Q: The target is a DUF6841 domain-containing protein from Alphaproteobacteria: MDAQVRKLFERYERLFRKSLAGDADMDEVTSVYASAFIAASPAGIMVGKNDDQLKQAMEQGYARYRAIGTKEMRIRDVRISPIDEHHCVAHVAWTSIFARKGQTDVTIDFDVHYLVQKLAGEPKIFGWVSGDEQEVLRKHGIA

The starting binder is a nanobody, numbered sequentially along its chain: QVQLQESGGGLVQPGGSLRLSCAASGTTFYLTLLGWYRQAPGKERELVASISNIGEKNYAESVEGRFTISRDNVKNTLYLQMNSLKPEDTAMYYCRDFFYNSWGQGTQVTVSS

The two are predicted to dock like this:
């Protein structure tokens, strides 16, 4: 499972890069998620379904990332904590880089902890815990 | 784009009530976590209450039992019912959409005799 989960996040990173370039298929982008998921942060919980409304929302989210100057979103590290044969937590360290006109790029590091399930098929993300990443962007004047 | 507009603030006596409204326009309202923040003069902005897209509510300890957050996804409106108001509740109140990290302009609540 460890190697398959690492490949999941390599694919996630590649799809993020394609989405920043405006060149992504939202079916591929959402294929990393299970049919339902829970996202949590210090501000509360969001519950979602992997449906056409999610695809529309993610496309708008990526358009926003492009509009605020997102140059790159890359993974620095993946640390896997197994739970059982079919489940783990993937602790993913992300680096985001934002271009600013006539200025040095802004680099922001953040961690996301993903709940991953692998049954008979490919592993899928069914939840995650993060910080208030949007507030961090606001404080840096990016968003 | 999401735009947020607060209303319903005002001057009220201790023990009184106010209902704040936040009108939202945007395409992903039903997915977003929404919240009310407040900022008193000389203080940092603090989260007062939040409500998830499925209606899960969270409150700051200082307002629990007195304030009620709610949302109407048909009208795209967030509400804060404030009861048993105290002078300590005096602040500028802001609504926030966590998906887009959008804020309103704020509505002033003043609690004094």

What is the site like?

A: It includes target strand residues Phe37 and Gly44 to Val47, loop residue Ala43, and helical stretches from Gln53 to Arg64 and Glu133 to Lys139. All structures and binding outcomes here are computed, not measured. Each variant is compared with the reference, the best design so far. That is initially the starting binder, which has no reliable pose.

Q: Might the Phe98 to Tyr variant, in CDR3, be expected to bind more poorly?

A: No, predicted binding is similar. The extra hydroxyl leaves the pose just as uncertain, and the reference stands.

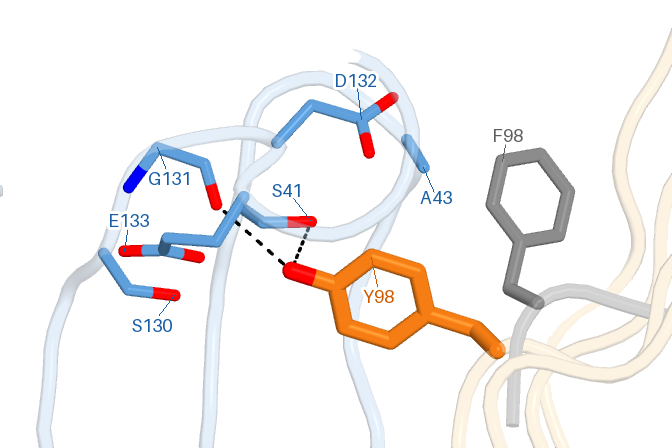
Phe98 to Tyr near target Ala43 and Asp132, with the old side chain gray, the new one orange and target residues blue. Here and below, any dashes link polar atoms that lie close in one sampled model; the description keeps to bonds found in a majority of the models.

Q: Does the Thr28 to Val variant, in CDR1, lose affinity?

A: No, it gains predicted affinity and becomes the reference. Replacing a hydroxyl with a methyl gives a defined pose, but Val28 has no consistent target contact to explain why.

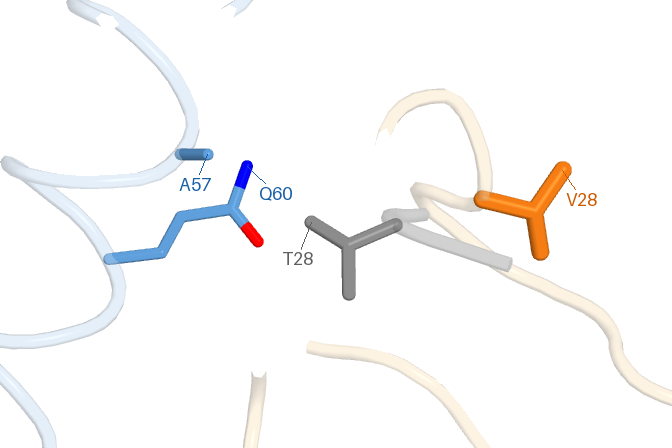
Thr28 to Val beside target Ala57 and Gln60.

Q: How would Thr27 to Asn, Ser52 to Ile, Phe98 to Lys and Phe99 to Leu change the interaction?

A: They are predicted to weaken it greatly, leaving no reliable pose. In the reference, Phe98 rests on target Ala43, and Phe99 on target Met46 and Ala57. Removing both rings from this nonpolar surface may hurt, though no substitution is isolated.

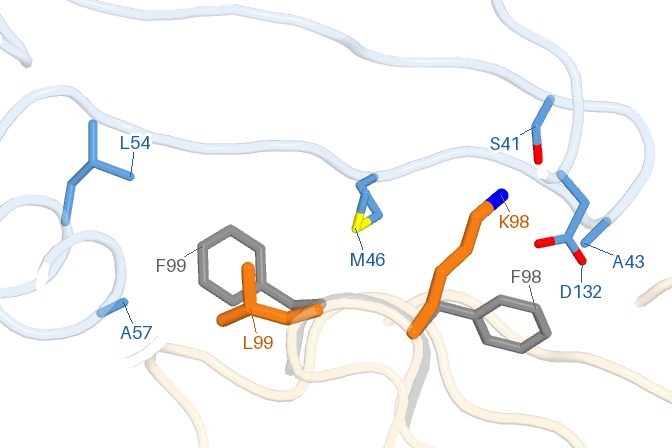
Phe98 to Lys and Phe99 to Leu, laid onto the earlier pose near target Ala43, Met46 and Ala57.

Q: Tell me what Leu31 to Phe, Phe98 to Tyr, Phe99 to Trp and Tyr100 to Leu do to affinity.

A: They raise it in the model, and all carry forward. Leu31 had no lasting contact, whereas Phe31 meets target Phe37, Met46, Leu54 and Ala57. Trp99 keeps the old ring's contacts, reaches target Met58 and hydrogen-bonds to the Ala57 backbone. Leu100 gives up target Ala57 but gains a backbone hydrogen bond to Arg64. Larger aromatics at 31 and 99 plausibly cover the hydrophobic patch better, but the credit belongs to the set.

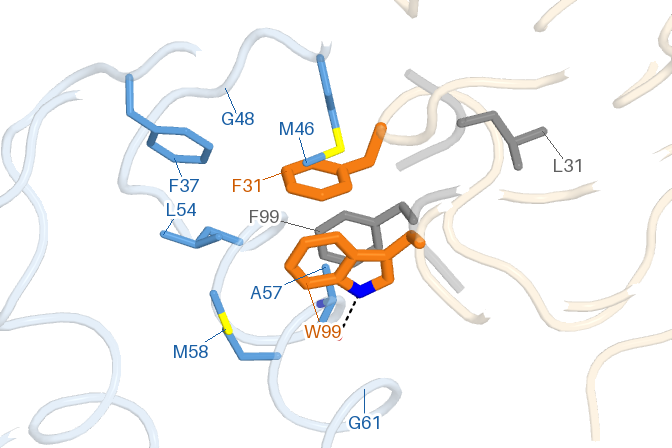
Leu31 to Phe and Phe99 to Trp among target Phe37, Met46, Leu54, Ala57 and Met58.

Q: Does Asn58 to Phe, in CDR2, give better affinity than the reference has?

A: No, computed affinity is about equal, so Asn58 stays. It only grazes target Ala43 and Gly44, and the ring finds no steady partner, suggesting a peripheral position.

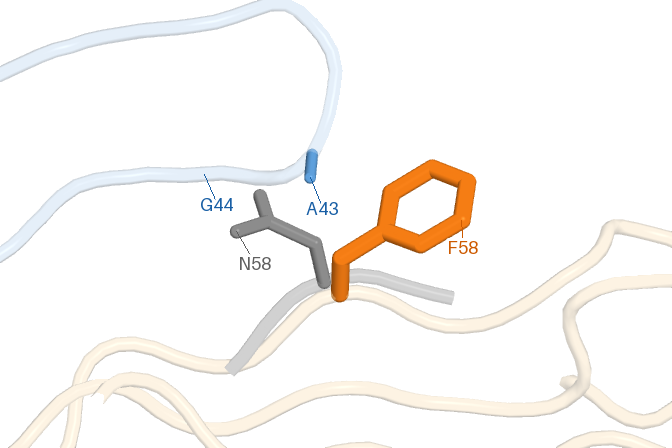
Asn58 to Phe near target Ala43 and Gly44.

Q: How does binding shift, if at all, with Ser102 to Tyr in CDR3?

A: It shifts sharply upward in the prediction, making this the reference. Serine had no stable contact, while tyrosine lies against target Arg64, probably because a broad ring suits arginine's long chain and flat charged end. Binder Phe29 also settles onto target Gln56, Ala57 and Gln60.

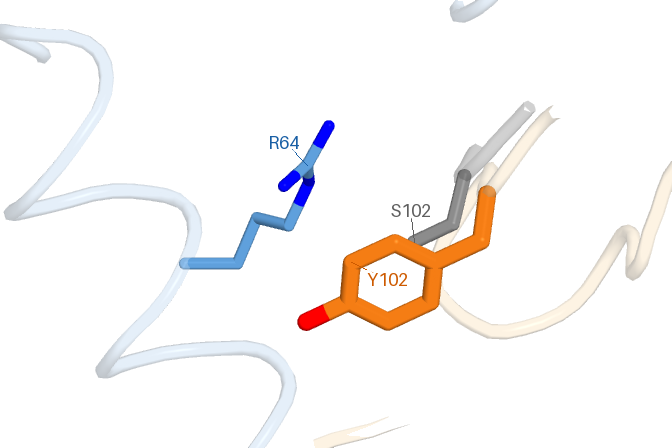
Ser102 to Tyr beside target Arg64.

Q: Might the Ser50 to Asn variant, in CDR2, be expected to bind more poorly?

A: Yes, much poorer binding is expected. Both residues hydrogen-bond to the backbone of target Ala43, but binder Ser52 and Glu56 now lose their packing against target Ile45. The larger side chain may push CDR2 off the strand.

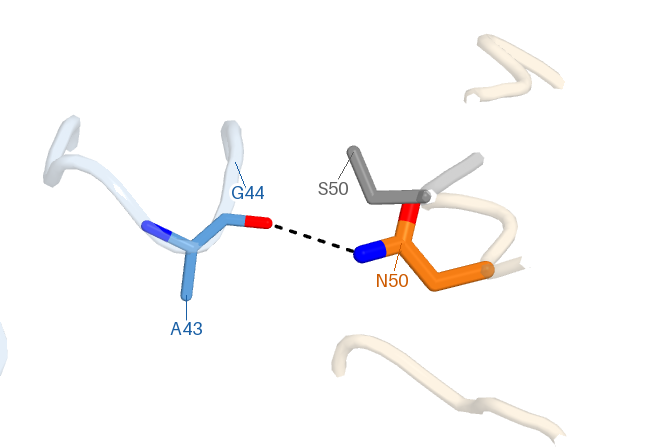
Ser50 to Asn beside target Ala43 and Gly44.

Q: Does the variant with Ser50 to Glu, Glu56 to Ser and Leu100 to Phe lose affinity?

A: Yes, predicted affinity falls steeply, and no dependable pose remains. The replaced residues contacted target Ala43, Ile45, Gln60 and Arg64. Crowding at binder position 50 would fit again, but the three effects cannot be separated.

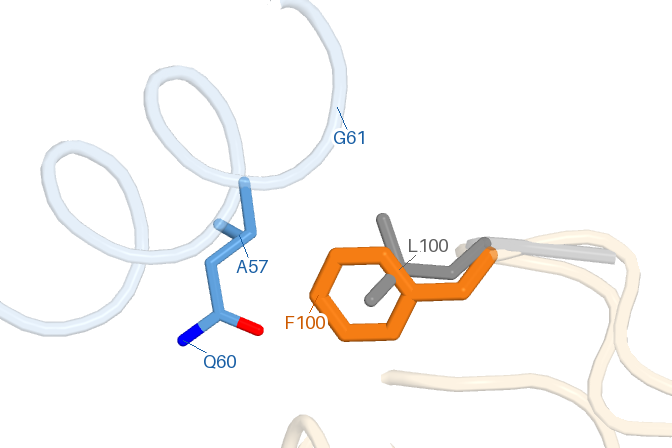
Leu100 to Phe, laid onto the earlier pose near target Ala57, Gln60 and Gly61.

Q: How would Phe31 to Arg change the interaction?

A: It would weaken it greatly, by prediction. Arginine forms a salt bridge with target Asp51 and a hydrogen bond to Gln53, but abandons the ring's packing on target Phe37, Leu54 and Ala57. Polar contacts, which compete with water, apparently cannot replace that hydrophobic fit.

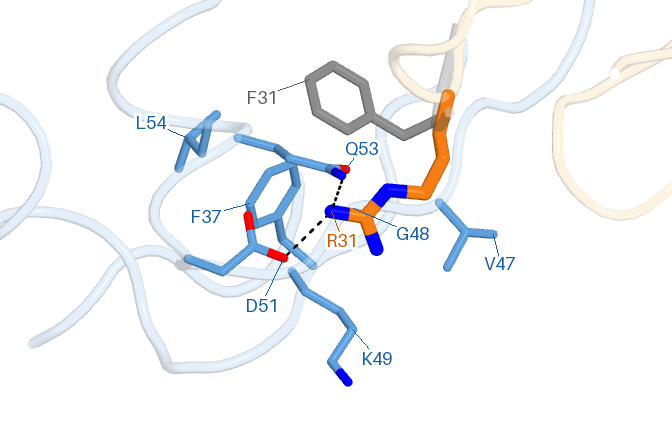
Phe31 to Arg near target Phe37, Asp51, Gln53 and Leu54.

Q: Tell me what Tyr30 to Asn does to affinity.

A: It leaves modelled affinity about unchanged, and the reference stands. Tyr30 hydrogen-bonds to target Lys49, Asp51 and Gln53, whereas asparagine merely brushes Gln53. CDR1 may compensate by rearranging: Phe29 loses its contacts, but Val28 meets target Gln53 and Gln56, and the Gly26 backbone bonds to target Gln60.

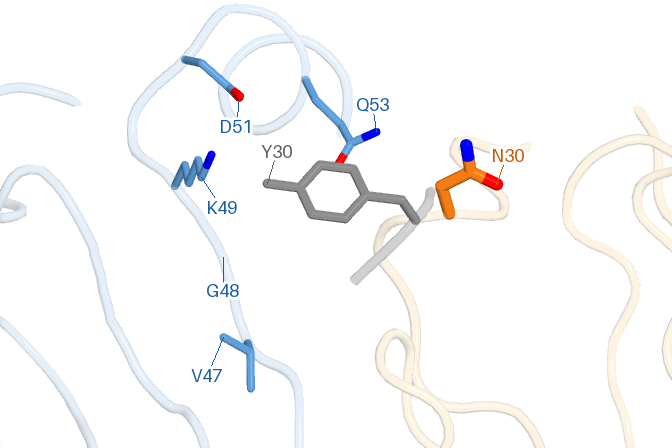
Tyr30 to Asn near target Lys49, Asp51 and Gln53.

Q: Do Phe29 to Asp, Ser52 to Thr and Asn58 to Asp give better affinity than the reference has?

A: No, far poorer predicted affinity, with no trustworthy pose. Phe29 lay along the target helix at Ala57, and Ser52 against target Ile45. Added negative charge or branching at binder position 52 could each contribute.

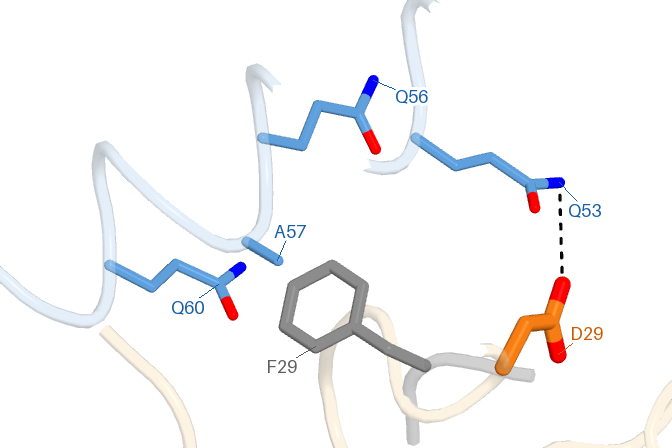
Phe29 to Asp near target Gln56, Ala57 and Gln60.

Q: How does binding shift with Thr27 to Asn, Phe29 to Arg, Phe31 to Ile and Leu100 to Asp?

A: It shifts far downward in the model. Ile31 holds none of the ring's contacts, Arg29 only skims the target helix, and Asp100 keeps the backbone bond to target Arg64 but stops packing against Gln60. Trp99 also loses its hydrogen bond. Reduced nonpolar packing is a likely shared cause.

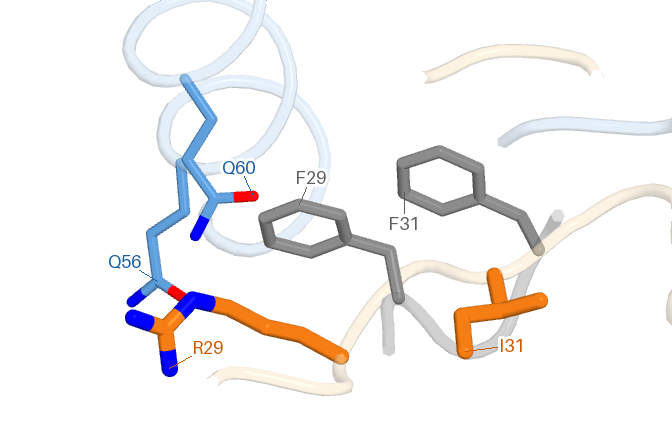
Phe29 to Arg and Phe31 to Ile near target Gln56 and Gln60, with the old binder laid onto the new pose.

Q: Might the variant with Thr27 to Tyr, Thr32 to Pro and Ser50 to Val be expected to bind more poorly?

A: Yes, far poorer binding is expected. Binder positions 27 and 32 remain marginal contacts, while Val50 cannot make serine's hydrogen bond to target Ala43. That loss may matter, as may proline's constraint on the CDR1 backbone.

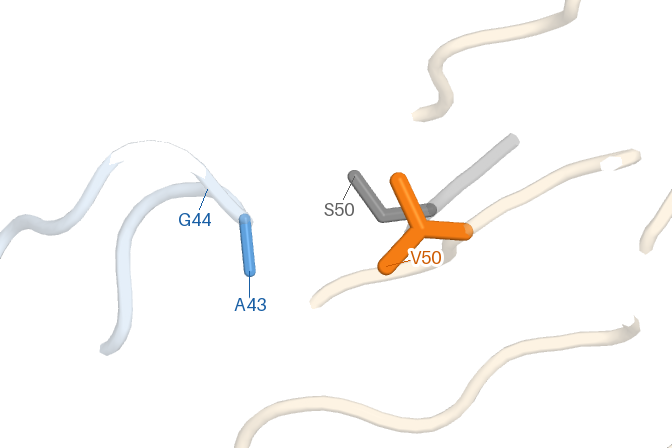
Ser50 to Val beside target Ala43 and Gly44.

Q: Does the variant with Thr27 to Gln, Phe29 to Ile, Tyr30 to Leu and Ser50 to Leu lose affinity?

A: Yes, it is predicted to lose a great deal. Gln27 gains packing against target Gln60, but Ile29 leaves the helix and Leu30 lacks tyrosine's hydrogen bonds. Leu50 touches target Ala43 without bonding to it, and binder Ser52 comes off target Ile45. This again fits limited room at position 50, without proving it.

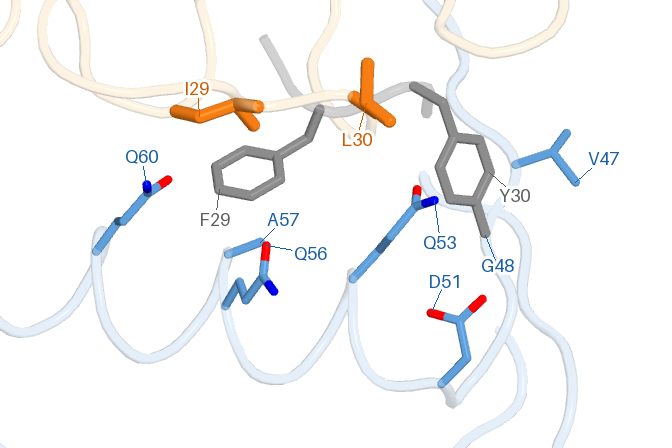
Phe29 to Ile and Tyr30 to Leu near target Asp51, Gln53, Gln56 and Gln60.

Q: How would Leu33 to Phe, in CDR1, change the interaction?

A: It is predicted to weaken it greatly. Leucine fits against target Ala43, Gly44 and Met46; phenylalanine loses Met46, and binder Phe29 slips off the helix. The rigid ring is probably the wrong shape for this spot.

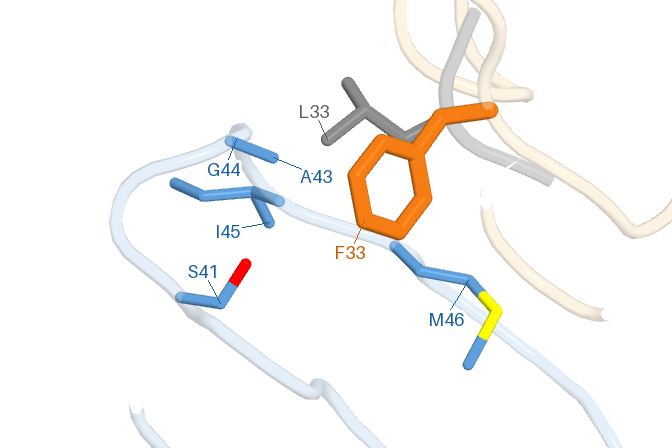
Leu33 to Phe beside target Ala43, Gly44 and Met46.

Q: Tell me what Tyr30 to Asn, Arg96 to Ile and Tyr98 to Phe do to affinity.

A: They raise predicted affinity, and all are kept. Ile96 trades a salt bridge with target Asp132 for packing against Gln134, which Phe98 also reaches while retaining target Ala43. CDR1 rearranges as it did with Asn30 alone. Since that was neutral, the less polar CDR3 pair probably helps, though neither is isolated here.

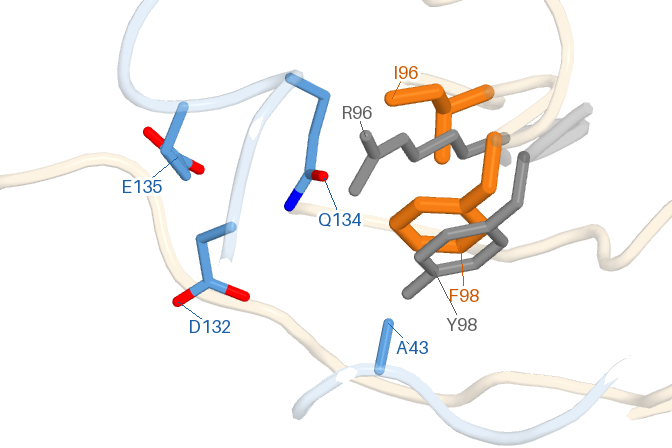
Arg96 to Ile and Tyr98 to Phe near target Ala43, Asp132 and Gln134.

Q: Which design is best overall?

A: That last variant, which has a confidently modelled interface and far better predicted binding than the start: QVQLQESGGGLVQPGGSLRLSCAASGTVFNFTLLGWYRQAPGKERELVASISNIGEKNYAESVEGRFTISRDNVKNTLYLQMNSLKPEDTAMYYCIDFWLNYWGQGTQVTVSS

It carries Val28, Asn30, Phe31, Ile96, Trp99, Leu100 and Tyr102, with position 98 back to Phe.

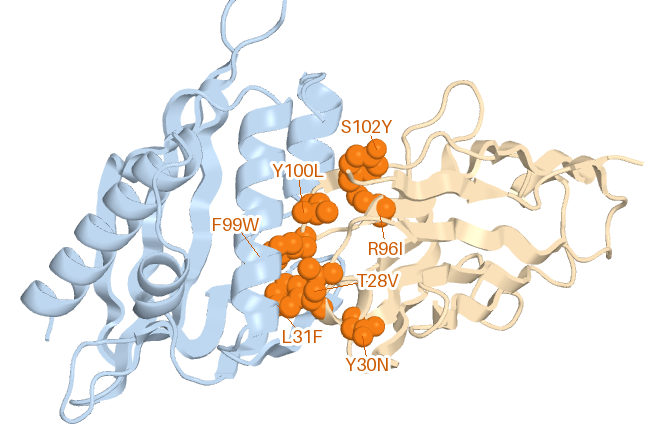
The final complex, with the target pale blue, the binder pale orange and side chains differing from the start as orange spheres.

Q: What does this target want from a binder?

A: The predictions favor aromatics at binder positions 31 and 99, covering the hydrophobic patch around target Met46 and Ala57, and tyrosine at 102 against target Arg64. They favor leucine at 33 and a small serine at 50, bonded to the target Ala43 backbone. Val28 is preferred to threonine, and with less certainty, nonpolar residues suit 96 and 98 by target Gln134, and 100 by target Gln60. Binder positions 30 and 58 each tolerate the lone substitution tried. The predictions argue against enlarging position 50, putting a ring at 33, or exchanging the hydrophobic packing at 31 for a salt bridge.